Researcher: The target is a DUF222 domain-containing protein from Gordonia, and its sequence, possibly just one domain of it, is MATRTTVRTEFLCDVYTCALEGGIGYWSTCTDYRWSSDPRATVEESSGDPHVITLDTIARGVNSIVNGAAMIPDVQRRRIAAAVRTHDAETIDATDADAIVQAALFGSLVYG
The starting binder, a 75-residue minibinder, is MLEEILKMFLSQAGDLLTEEAIRKFKRYAKEGDAQDVRAEGFHSIQATKGEKDKRRIFLALRSTFRRYQKLKKAQ

Structure prediction before any mutation:
């Protein structure tokens, strides 16, 4: 459990919406999507495996990318780390948001 | 304020939407329901064929709601 600043929460929420609306649809089907007061989505892989995505999920993905635990390309890792340091979600594109979700759920890029 | 932001969204992506979807957008915006406006945007992305057209709707929706949040904070 982590206490979040308002700036951190807004950053995580922007990544969350980018992922759900633009990033992960090619490998998942979203069955429930909530963005405002309690960001939460349910997605299913084509295998049927369900996942719940929350701001905690996004935070875990970001943290694992920044600390080097997640298996993603170094260029993408450095790009995401820079965005995290400045709380600048505008530089996070749909591909980056996808990587953040996959890092959280799988520890690496499984799809793409 | 939400109705004004919706006009921006529709100017960018309205040609890709059904008449039914546009009616829903307008109703939700008039009621001040930002959650349902964004959810309808997500539904429109899912329902649209073609990756280029989906991307247009996604980018329009993202831009629209970034402006909406800035305007709310300026209050």
């Amino acid at each position: 459990m982590a206490t979040r600043t308002t700036v951190r929460t807004e950053f995580l929420c922007d990544v969350y919406t980018c992922a759900l609306e633009g990033g992960i649809g090619y490998w998942s089907t979203c069955t429930d999507y909530r963005w405002s007061s309690d960001p939460r989505a349910t997605v299913e892989e084509s295998s049927g495996d369900p996942h719940v995505i929350t701001l905690d999920t996004i935070a875990r993905g970001v943290n694992s990318i920044v600390n080097g635990a997640a298996m993603i390309p170094d260029v993408q890792r450095r790009r995401i780390a820079a965005a995290v340091r400045t709380h600048d979600a505008e530089t996070i594109d749909a591909t980056d948001a996808d990587a953040i979700v996959q890092a959280a759920l799988f520890g690496s890029l499984v799809y793409g | 304020m939400l109705e004004e932001i919706l006009k921006m969204f529709l100017s960018q992506a309205g040609d890709l939407l059904t008449e039914e979807a546009i009616r829903k957008f307008k109703r939700y915006a008039k009621e001040g329901d930002a959650q349902d406006v964004r959810a309808e945007g997500f539904h429109s992305i899912q329902a649209t064929k073609g990756e280029k057209d989906k991307r247009r709707i996604f980018l329009a929706l993202r831009s629209t709601f970034r402006r909406y949040q800035k305007l709310k904070k300026a209050q």
The structures here are computed, and so is every verdict on whether a change strengthens, weakens or preserves binding; nothing is measured. First, is the p.Arg38Lys + p.Ile45Pro mutant worth synthesizing if my goal is tighter binding?

Modeller: No, it probably binds much worse, so the starting design remains the running best. Both positions are in the binder's third helix. Arg38 lies against the target's Thr17 and Trp35 and forms a salt bridge with the target's Glu21, while Ile45 only grazes that Glu21. With both changes, the model no longer places the binder on the target with confidence. Lysine keeps the positive charge, so proline, a known helix breaker, may be the larger problem, but the pair can't be separated.

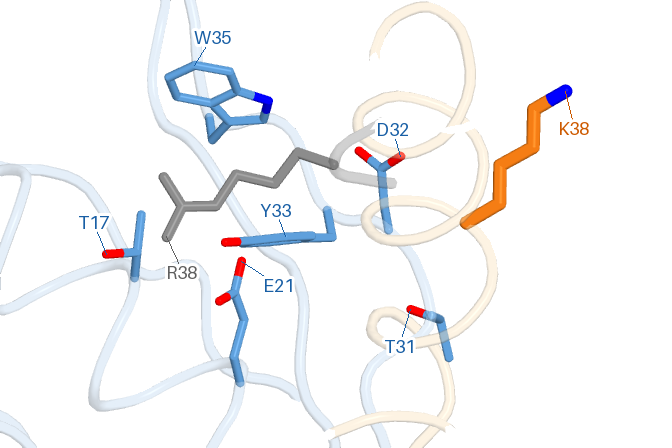
p.Arg38Lys laid onto the earlier design's pose, with the old side chain in gray, the new one in orange and target residues including Thr17, Glu21 and Trp35 in blue. Each close-up shows one of several predicted models, with close polar atoms joined by dashes; some don't hold up in repeat predictions, and the text doesn't count them.

Researcher: Hey, p.Phe58Tyr + p.Arg66Glu: good idea or bad idea for binding?

Modeller: Bad idea; predicted binding drops a long way, and the running best is unchanged. Both residues are in the fourth helix. Phe58 sits against the target's Cys18, Glu21 and Gly22, and Arg66 rests on the target's Glu90. The mutant has no trustworthy placement, so neither new side chain can be assigned contacts. A likely contributor is charge: glutamate at 66 would put a negative group near the target's own Glu90.

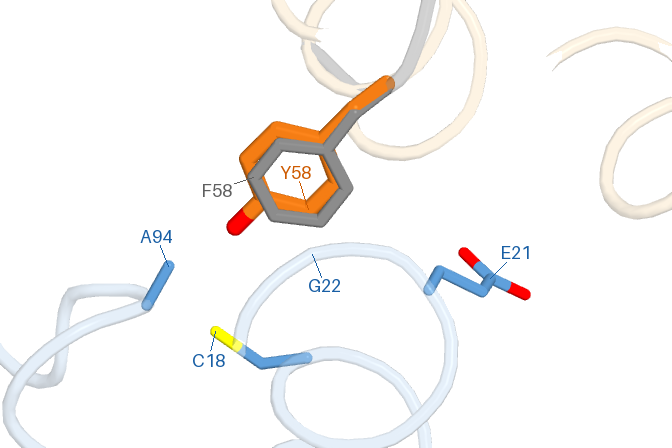
p.Phe58Tyr laid onto the earlier design's pose, with the target's Cys18, Glu21, Gly22 and Ala94.

Researcher: Is p.Leu61Asn + p.Phe65Ile a neutral change as far as binding goes?

Modeller: No, it's predicted to be strongly detrimental, and it isn't carried forward. Leu61 and Phe65 are also in the fourth helix. Leu61 makes only marginal contact with the target's Glu21, whereas Phe65 lies on the target's Trp35. Once both are changed, the docking becomes uncertain. Isoleucine is still greasy but lacks the aromatic ring that phenylalanine offers Trp35, which may matter. The polar asparagine could share the blame.

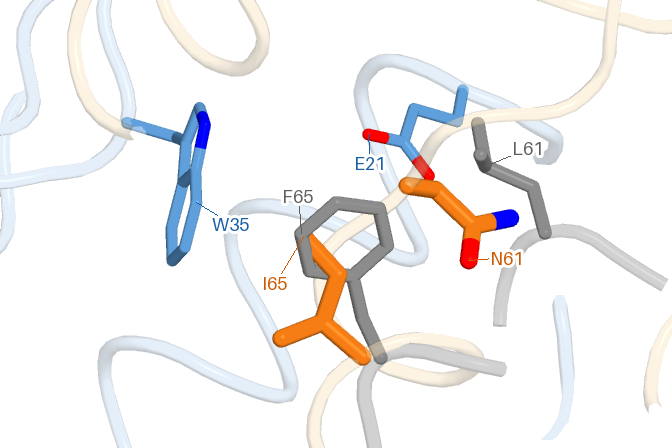
p.Phe65Ile and p.Leu61Asn laid onto the earlier design's pose, with the target's Glu21 and Trp35.

Researcher: Classify the effect of p.Gln35Leu on interface affinity: enhancing, neutral or detrimental?

Modeller: Detrimental, by a large predicted margin, and this time a single change is responsible. In the running best, the side chain of Gln35, in the third helix, hydrogen-bonds to the backbone of the target's Trp35 and Ser36, and also to Ser36 itself. The leucine mutant loses its confident pose. Leucine's side chain can't hydrogen-bond, so the loss of those polar links is a reasonable explanation.

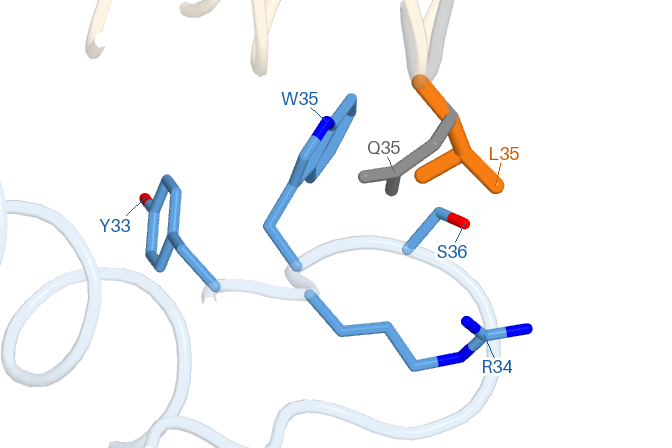
p.Gln35Leu laid onto the earlier design's pose, with the target's Tyr33, Arg34, Trp35 and Ser36.

Researcher: What about p.Arg38Leu + p.Arg66Leu? Would it be worth making for tighter binding?

Modeller: Probably not; it's expected to bind far more weakly, and the running best stands. Arg38 pairs with the target's Glu21 and touches Thr17 and Trp35, while Arg66 lies along the target's Glu90. With leucine at both positions, no reliable arrangement on the target emerges. The mutant gives up two positive charges that sit close to target acids, a plausible cause, though the predictions don't show which loss costs more.

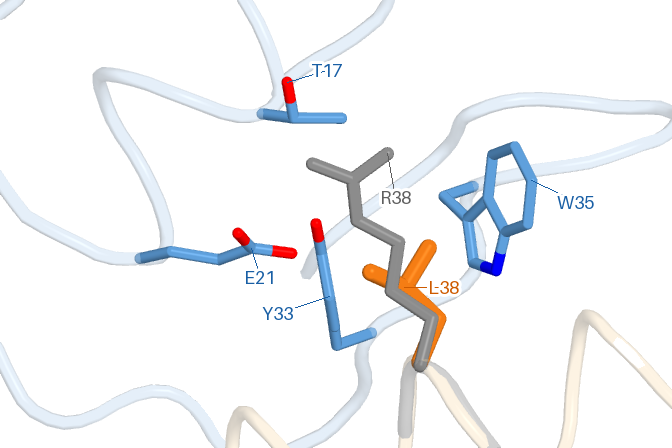
p.Arg38Leu laid onto the earlier design's pose, with target residues including Thr17, Glu21 and Trp35.

Researcher: Hey, p.Phe42Trp + p.Ile45Leu, two greasy-for-greasy swaps: good or bad for binding?

Modeller: Bad, with a large predicted drop, so neither is kept. Phe42, in the third helix, nestles against the target's Leu20, Glu21, Cys30 and Tyr33; Ile45, one turn along, just reaches Glu21. The mutant's position on the target can't be predicted with confidence. Tryptophan is bulkier than phenylalanine and may not fit the same space, but the leucine change came with it, so that stays a guess.

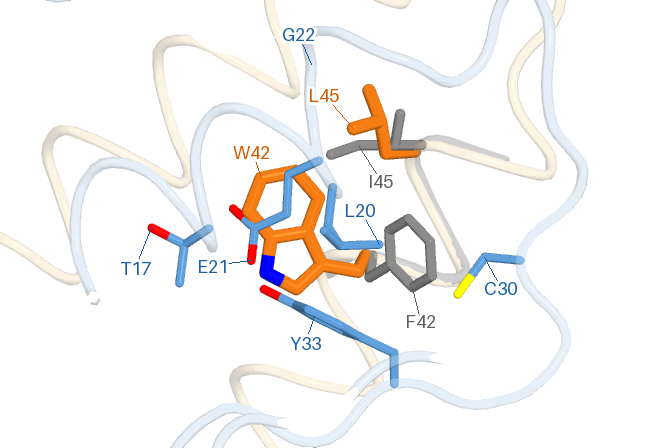
p.Phe42Trp and p.Ile45Leu laid onto the earlier design's pose, with target residues including Leu20, Glu21, Cys30 and Tyr33.

Researcher: Is p.Thr18Ser + p.Gln35Glu a neutral change for binding?

Modeller: No, it's predicted to be beneficial, and by a lot; this mutant becomes the running best. Residue 18 is in a loop and has no steady target contact before or after. At 35, glutamate still hydrogen-bonds to the backbone of the target's Trp35 and Ser36, and now lies against the target's Arg34 and Ser36. Phe58 also gains contact with the target's Ala94. Glutamate's negative charge probably suits the neighbouring Arg34, although the serine change was never tested apart from it.

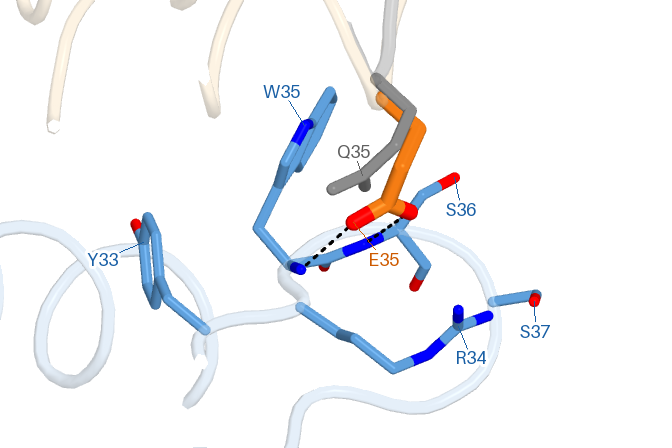
p.Gln35Glu, with the target's Tyr33, Arg34, Trp35, Ser36 and Ser37.

Researcher: On top of that, how would you classify p.Phe58Arg + p.Arg66His: enhancing, neutral or detrimental?

Modeller: Detrimental, with a large predicted loss, so the running best keeps Phe58 and Arg66. There, Phe58 covers the target's Cys18, Glu21, Gly22 and Ala94, while Arg66 hydrogen-bonds to the backbone of Ala89 and rests on Glu90. The double mutant has no dependable pose. Arginine at 58 swaps a nonpolar ring for a long charged chain, which may suit that patch poorly even with Glu21 nearby. The histidine's share is unknown.

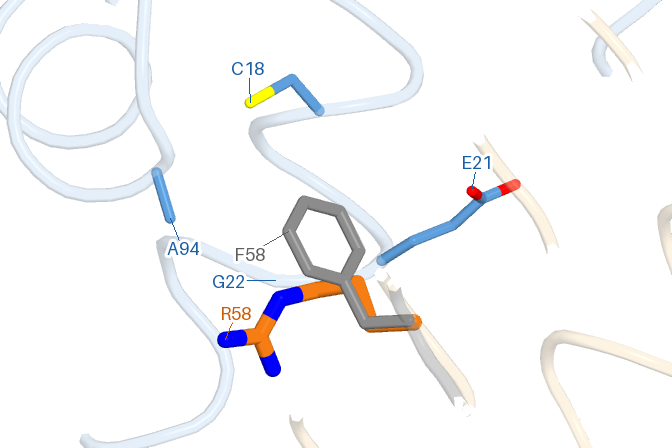
p.Phe58Arg laid onto the earlier design's pose, with the target's Cys18, Glu21, Gly22 and Ala94.

Researcher: Would p.Phe58Trp + p.Lys73Asn be worth synthesizing, since it at least keeps an aromatic ring at 58?

Modeller: Probably not; much weaker binding is predicted, and the running best doesn't change. Phe58 has the same four target neighbours as before, and Lys73, further along the fourth helix, forms a salt bridge with the target's Glu10. The mutant's placement is not confident. Asparagine is uncharged and can't replace that salt bridge, and tryptophan is larger than phenylalanine. Either could contribute.

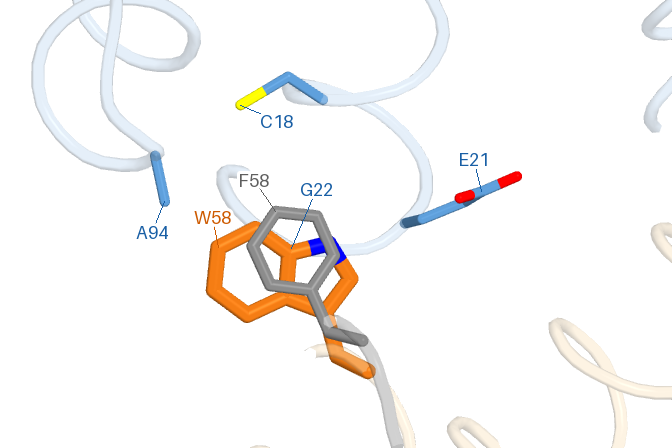
p.Phe58Trp, with the target's Cys18, Glu21, Gly22 and Ala94.

Researcher: Hey, p.Glu35Gln + p.Arg38Glu: good idea or bad idea?

Modeller: Bad idea; predicted affinity falls sharply, and the running best holds. It reverts 35 to the original glutamine and reverses the charge at 38. Glu35 touches the target's Arg34 and Ser36 and hydrogen-bonds to the backbone of Trp35 and Ser36. Arg38 hydrogen-bonds to Thr17, contacts Trp35 and is salt-bridged to Glu21. None of this can be traced in the mutant, which lacks a confident pose. Glutamate at 38 would probably repel the target's Glu21, but the reversion may cost something too.

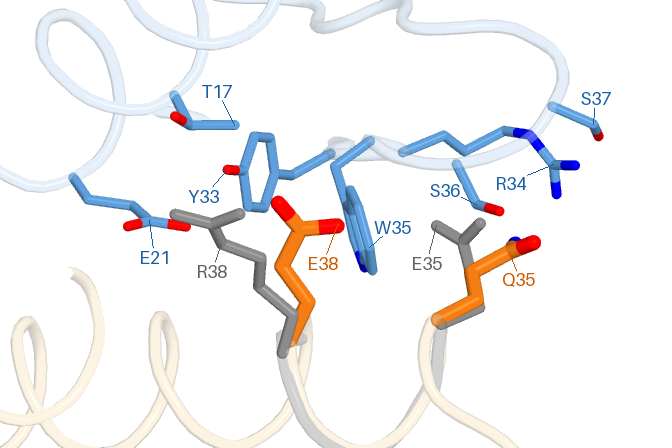
p.Arg38Glu and p.Glu35Gln laid onto the earlier design's pose, with target residues including Thr17, Glu21, Arg34, Trp35 and Ser36.

Researcher: Is p.Gln69Met neutral as far as binding goes?

Modeller: No, it's predicted to be beneficial, a plain gain rather than a huge one, and it becomes the running best. Residue 69 is in the fourth helix. Glutamine there has only slight contact with the target's Trp35, whereas methionine lies properly against it. Arg66 also picks up a salt bridge with the target's Glu90. A nonpolar side chain is likely a better partner for Trp35's large ring, and here no second change clouds the result.

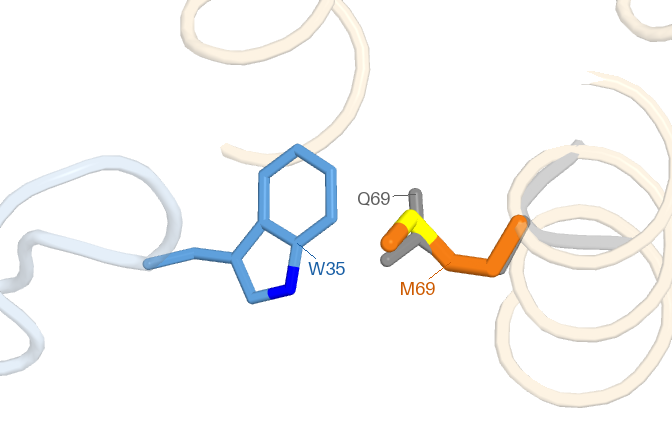
p.Gln69Met, with the target's Trp35.

Researcher: Classify p.Glu35Pro + p.Phe58Tyr for me: enhancing, neutral or detrimental?

Modeller: Detrimental, and heavily so by prediction; the running best is kept. Glu35 hydrogen-bonds through its side chain to the backbone of the target's Trp35 and Ser36, and Phe58 still sits among Cys18, Glu21, Gly22 and Ala94. The mutant can't be positioned reliably. Proline has no side chain able to make those hydrogen bonds and tends to disrupt a helix, so it is a strong suspect. Tyrosine at 58 has again been tried only in company.

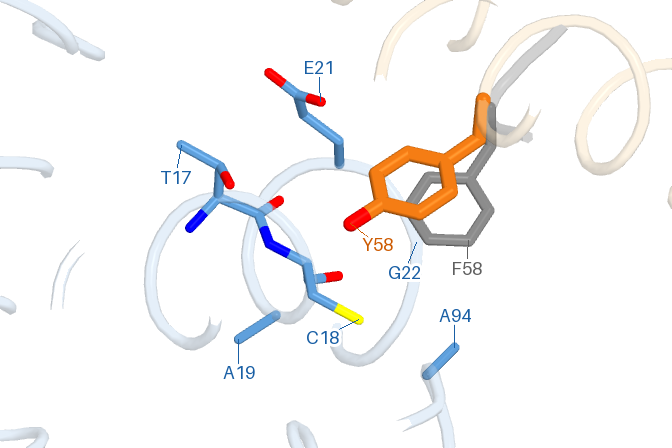
p.Phe58Tyr laid onto the earlier design's pose, with target residues including Cys18, Glu21, Gly22 and Ala94.

Researcher: Would p.Phe25Met + p.Gly50Asp be worth making? Neither looks close to the target.

Modeller: Yes, likely worth it: a plain improvement is predicted, and this becomes the running best. Residue 25 is in the second helix and 50 in a loop, and neither has a steady target contact before or after. Elsewhere, the backbones of Ala34 and Glu35 gain hydrogen bonds to the target's Trp35, while the salt bridge between Arg66 and Glu90 disappears. How such distant changes produce the gain isn't clear from the contacts, nor is which of the two matters.

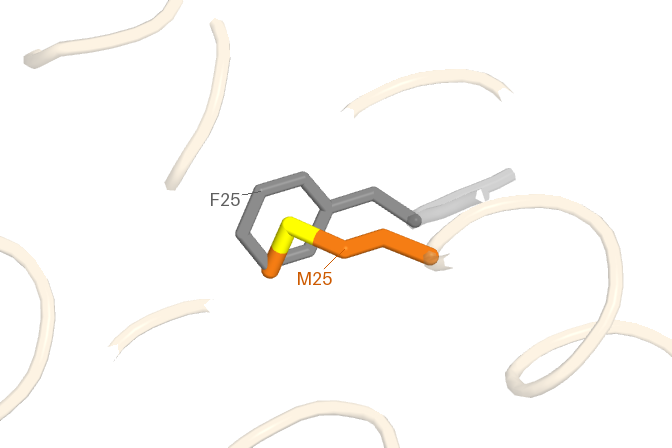
p.Phe25Met, with no target residue close enough to be drawn.

Researcher: Hey, p.Phe42Tyr, just one added hydroxyl: good or bad?

Modeller: Bad; a large loss is predicted, and phenylalanine stays in the running best. Yet the contacts barely move. Tyrosine touches the same target residues as phenylalanine did, Glu21, Cys30 and Tyr33, and Lys73 even gains contact with Glu10. The contact picture therefore doesn't explain the drop. The extra polar group may be unwelcome there, but that is only a guess.

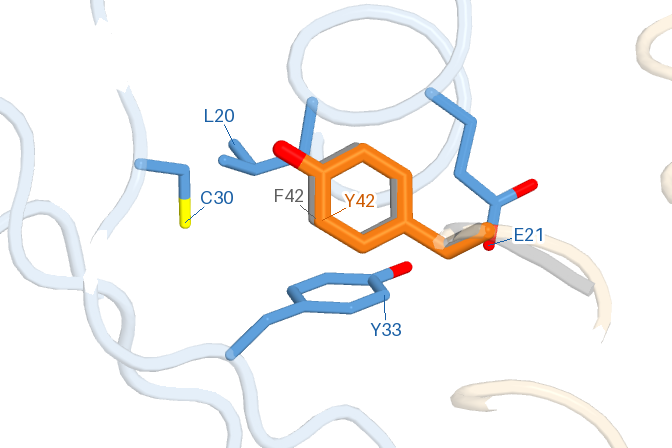
p.Phe42Tyr, with the target's Leu20, Glu21, Cys30 and Tyr33.

Researcher: Is p.Ile45Met neutral, then?

Modeller: No, it's predicted to be strongly detrimental, and isoleucine is retained. This is another result the contacts fail to explain. Isoleucine barely meets the target's Glu21, while methionine makes fuller contact with it, and Ala34 gains contact with Trp35. More contact at this edge of the interface evidently doesn't guarantee a better prediction.

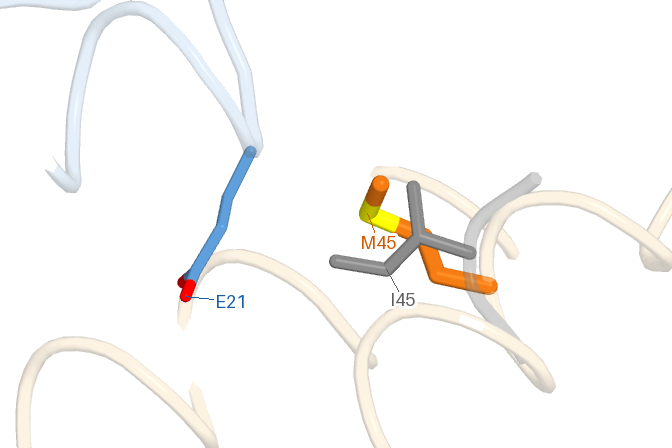
p.Ile45Met, with the target's Glu21.

Researcher: And p.Phe42Tyr + p.Phe58Ser: enhancing, neutral or detrimental?

Modeller: Detrimental, again by a large predicted margin, so the running best survives. Tyr42 keeps its contacts with Glu21, Cys30 and Tyr33. Serine at 58, however, leaves Cys18, Gly22 and Ala94 and only skims Glu21, though Leu61 now touches Glu21 as well. Serine is probably too small to fill phenylalanine's place, but tyrosine at 42 was already predicted to be harmful alone, so the loss can't be pinned on 58.

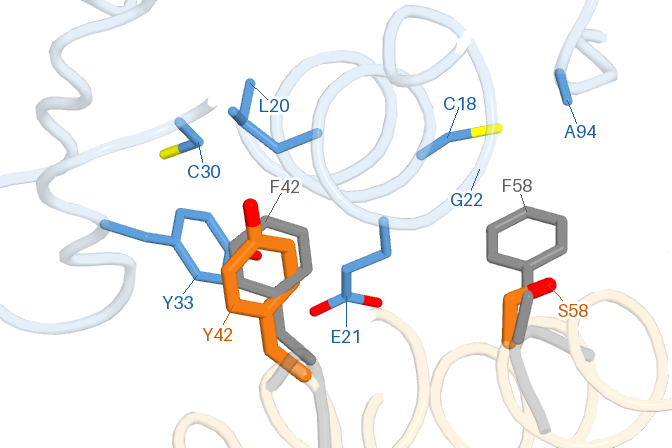
p.Phe42Tyr and p.Phe58Ser, with target residues including Cys18, Glu21, Cys30, Tyr33 and Ala94.

Researcher: That was the last one. Which design comes out on top?

Modeller: The one carrying p.Thr18Ser, p.Phe25Met, p.Gln35Glu, p.Gly50Asp and p.Gln69Met. It has a confident predicted interface and is expected to bind far better than the start. Its sequence is MLEEILKMFLSQAGDLLSEEAIRKMKRYAKEGDAEDVRAEGFHSIQATKDEKDKRRIFLALRSTFRRYMKLKKAQ

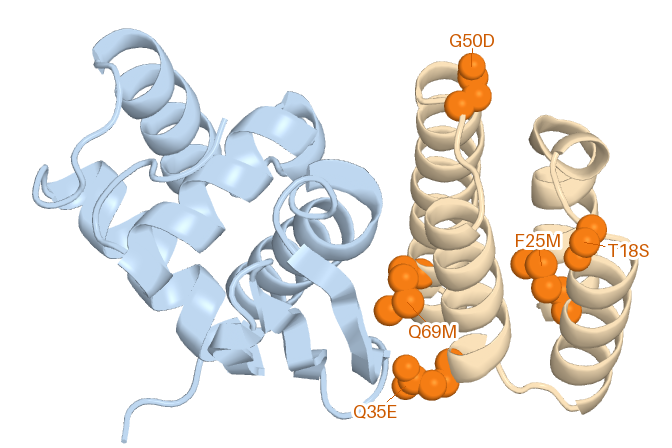
The whole final complex, with the target in pale blue, the binder in pale orange and the side chains that differ from the start as orange spheres.

Researcher: So what does this target want from a binder?

Modeller: The predictions favor two neighbouring helices with distinct jobs. On the third, position 35 wants a side chain that can hydrogen-bond to the backbone of the target's Trp35 and Ser36. Glutamate looks best, probably helped by Arg34; leucine failed alone, and proline failed in company. Position 38 favors arginine, facing Glu21: lysine, leucine and glutamate all lost, though always alongside another change. Position 42 favors phenylalanine, since tyrosine alone was costly. Keep isoleucine at 45, where methionine alone also lost.

On the fourth helix, phenylalanine at 58 outlasted tyrosine, arginine, tryptophan and serine, always in paired tests. Trp35 of the target favors nonpolar company: methionine at 69 is the clearest single gain, and phenylalanine at 65 is worth keeping. Arg62, which hydrogen-bonds to the backbone of Ala89 and Ile92, was never varied. Positive charge seems right at 66 and 73, near the target's Asp14, Glu90 and Glu10, but again the evidence comes from pairs.

What to avoid is negative charge facing those target acids, proline within the binding helices, and trust in contacts alone: two single changes kept or added contacts and were still predicted to bind much worse.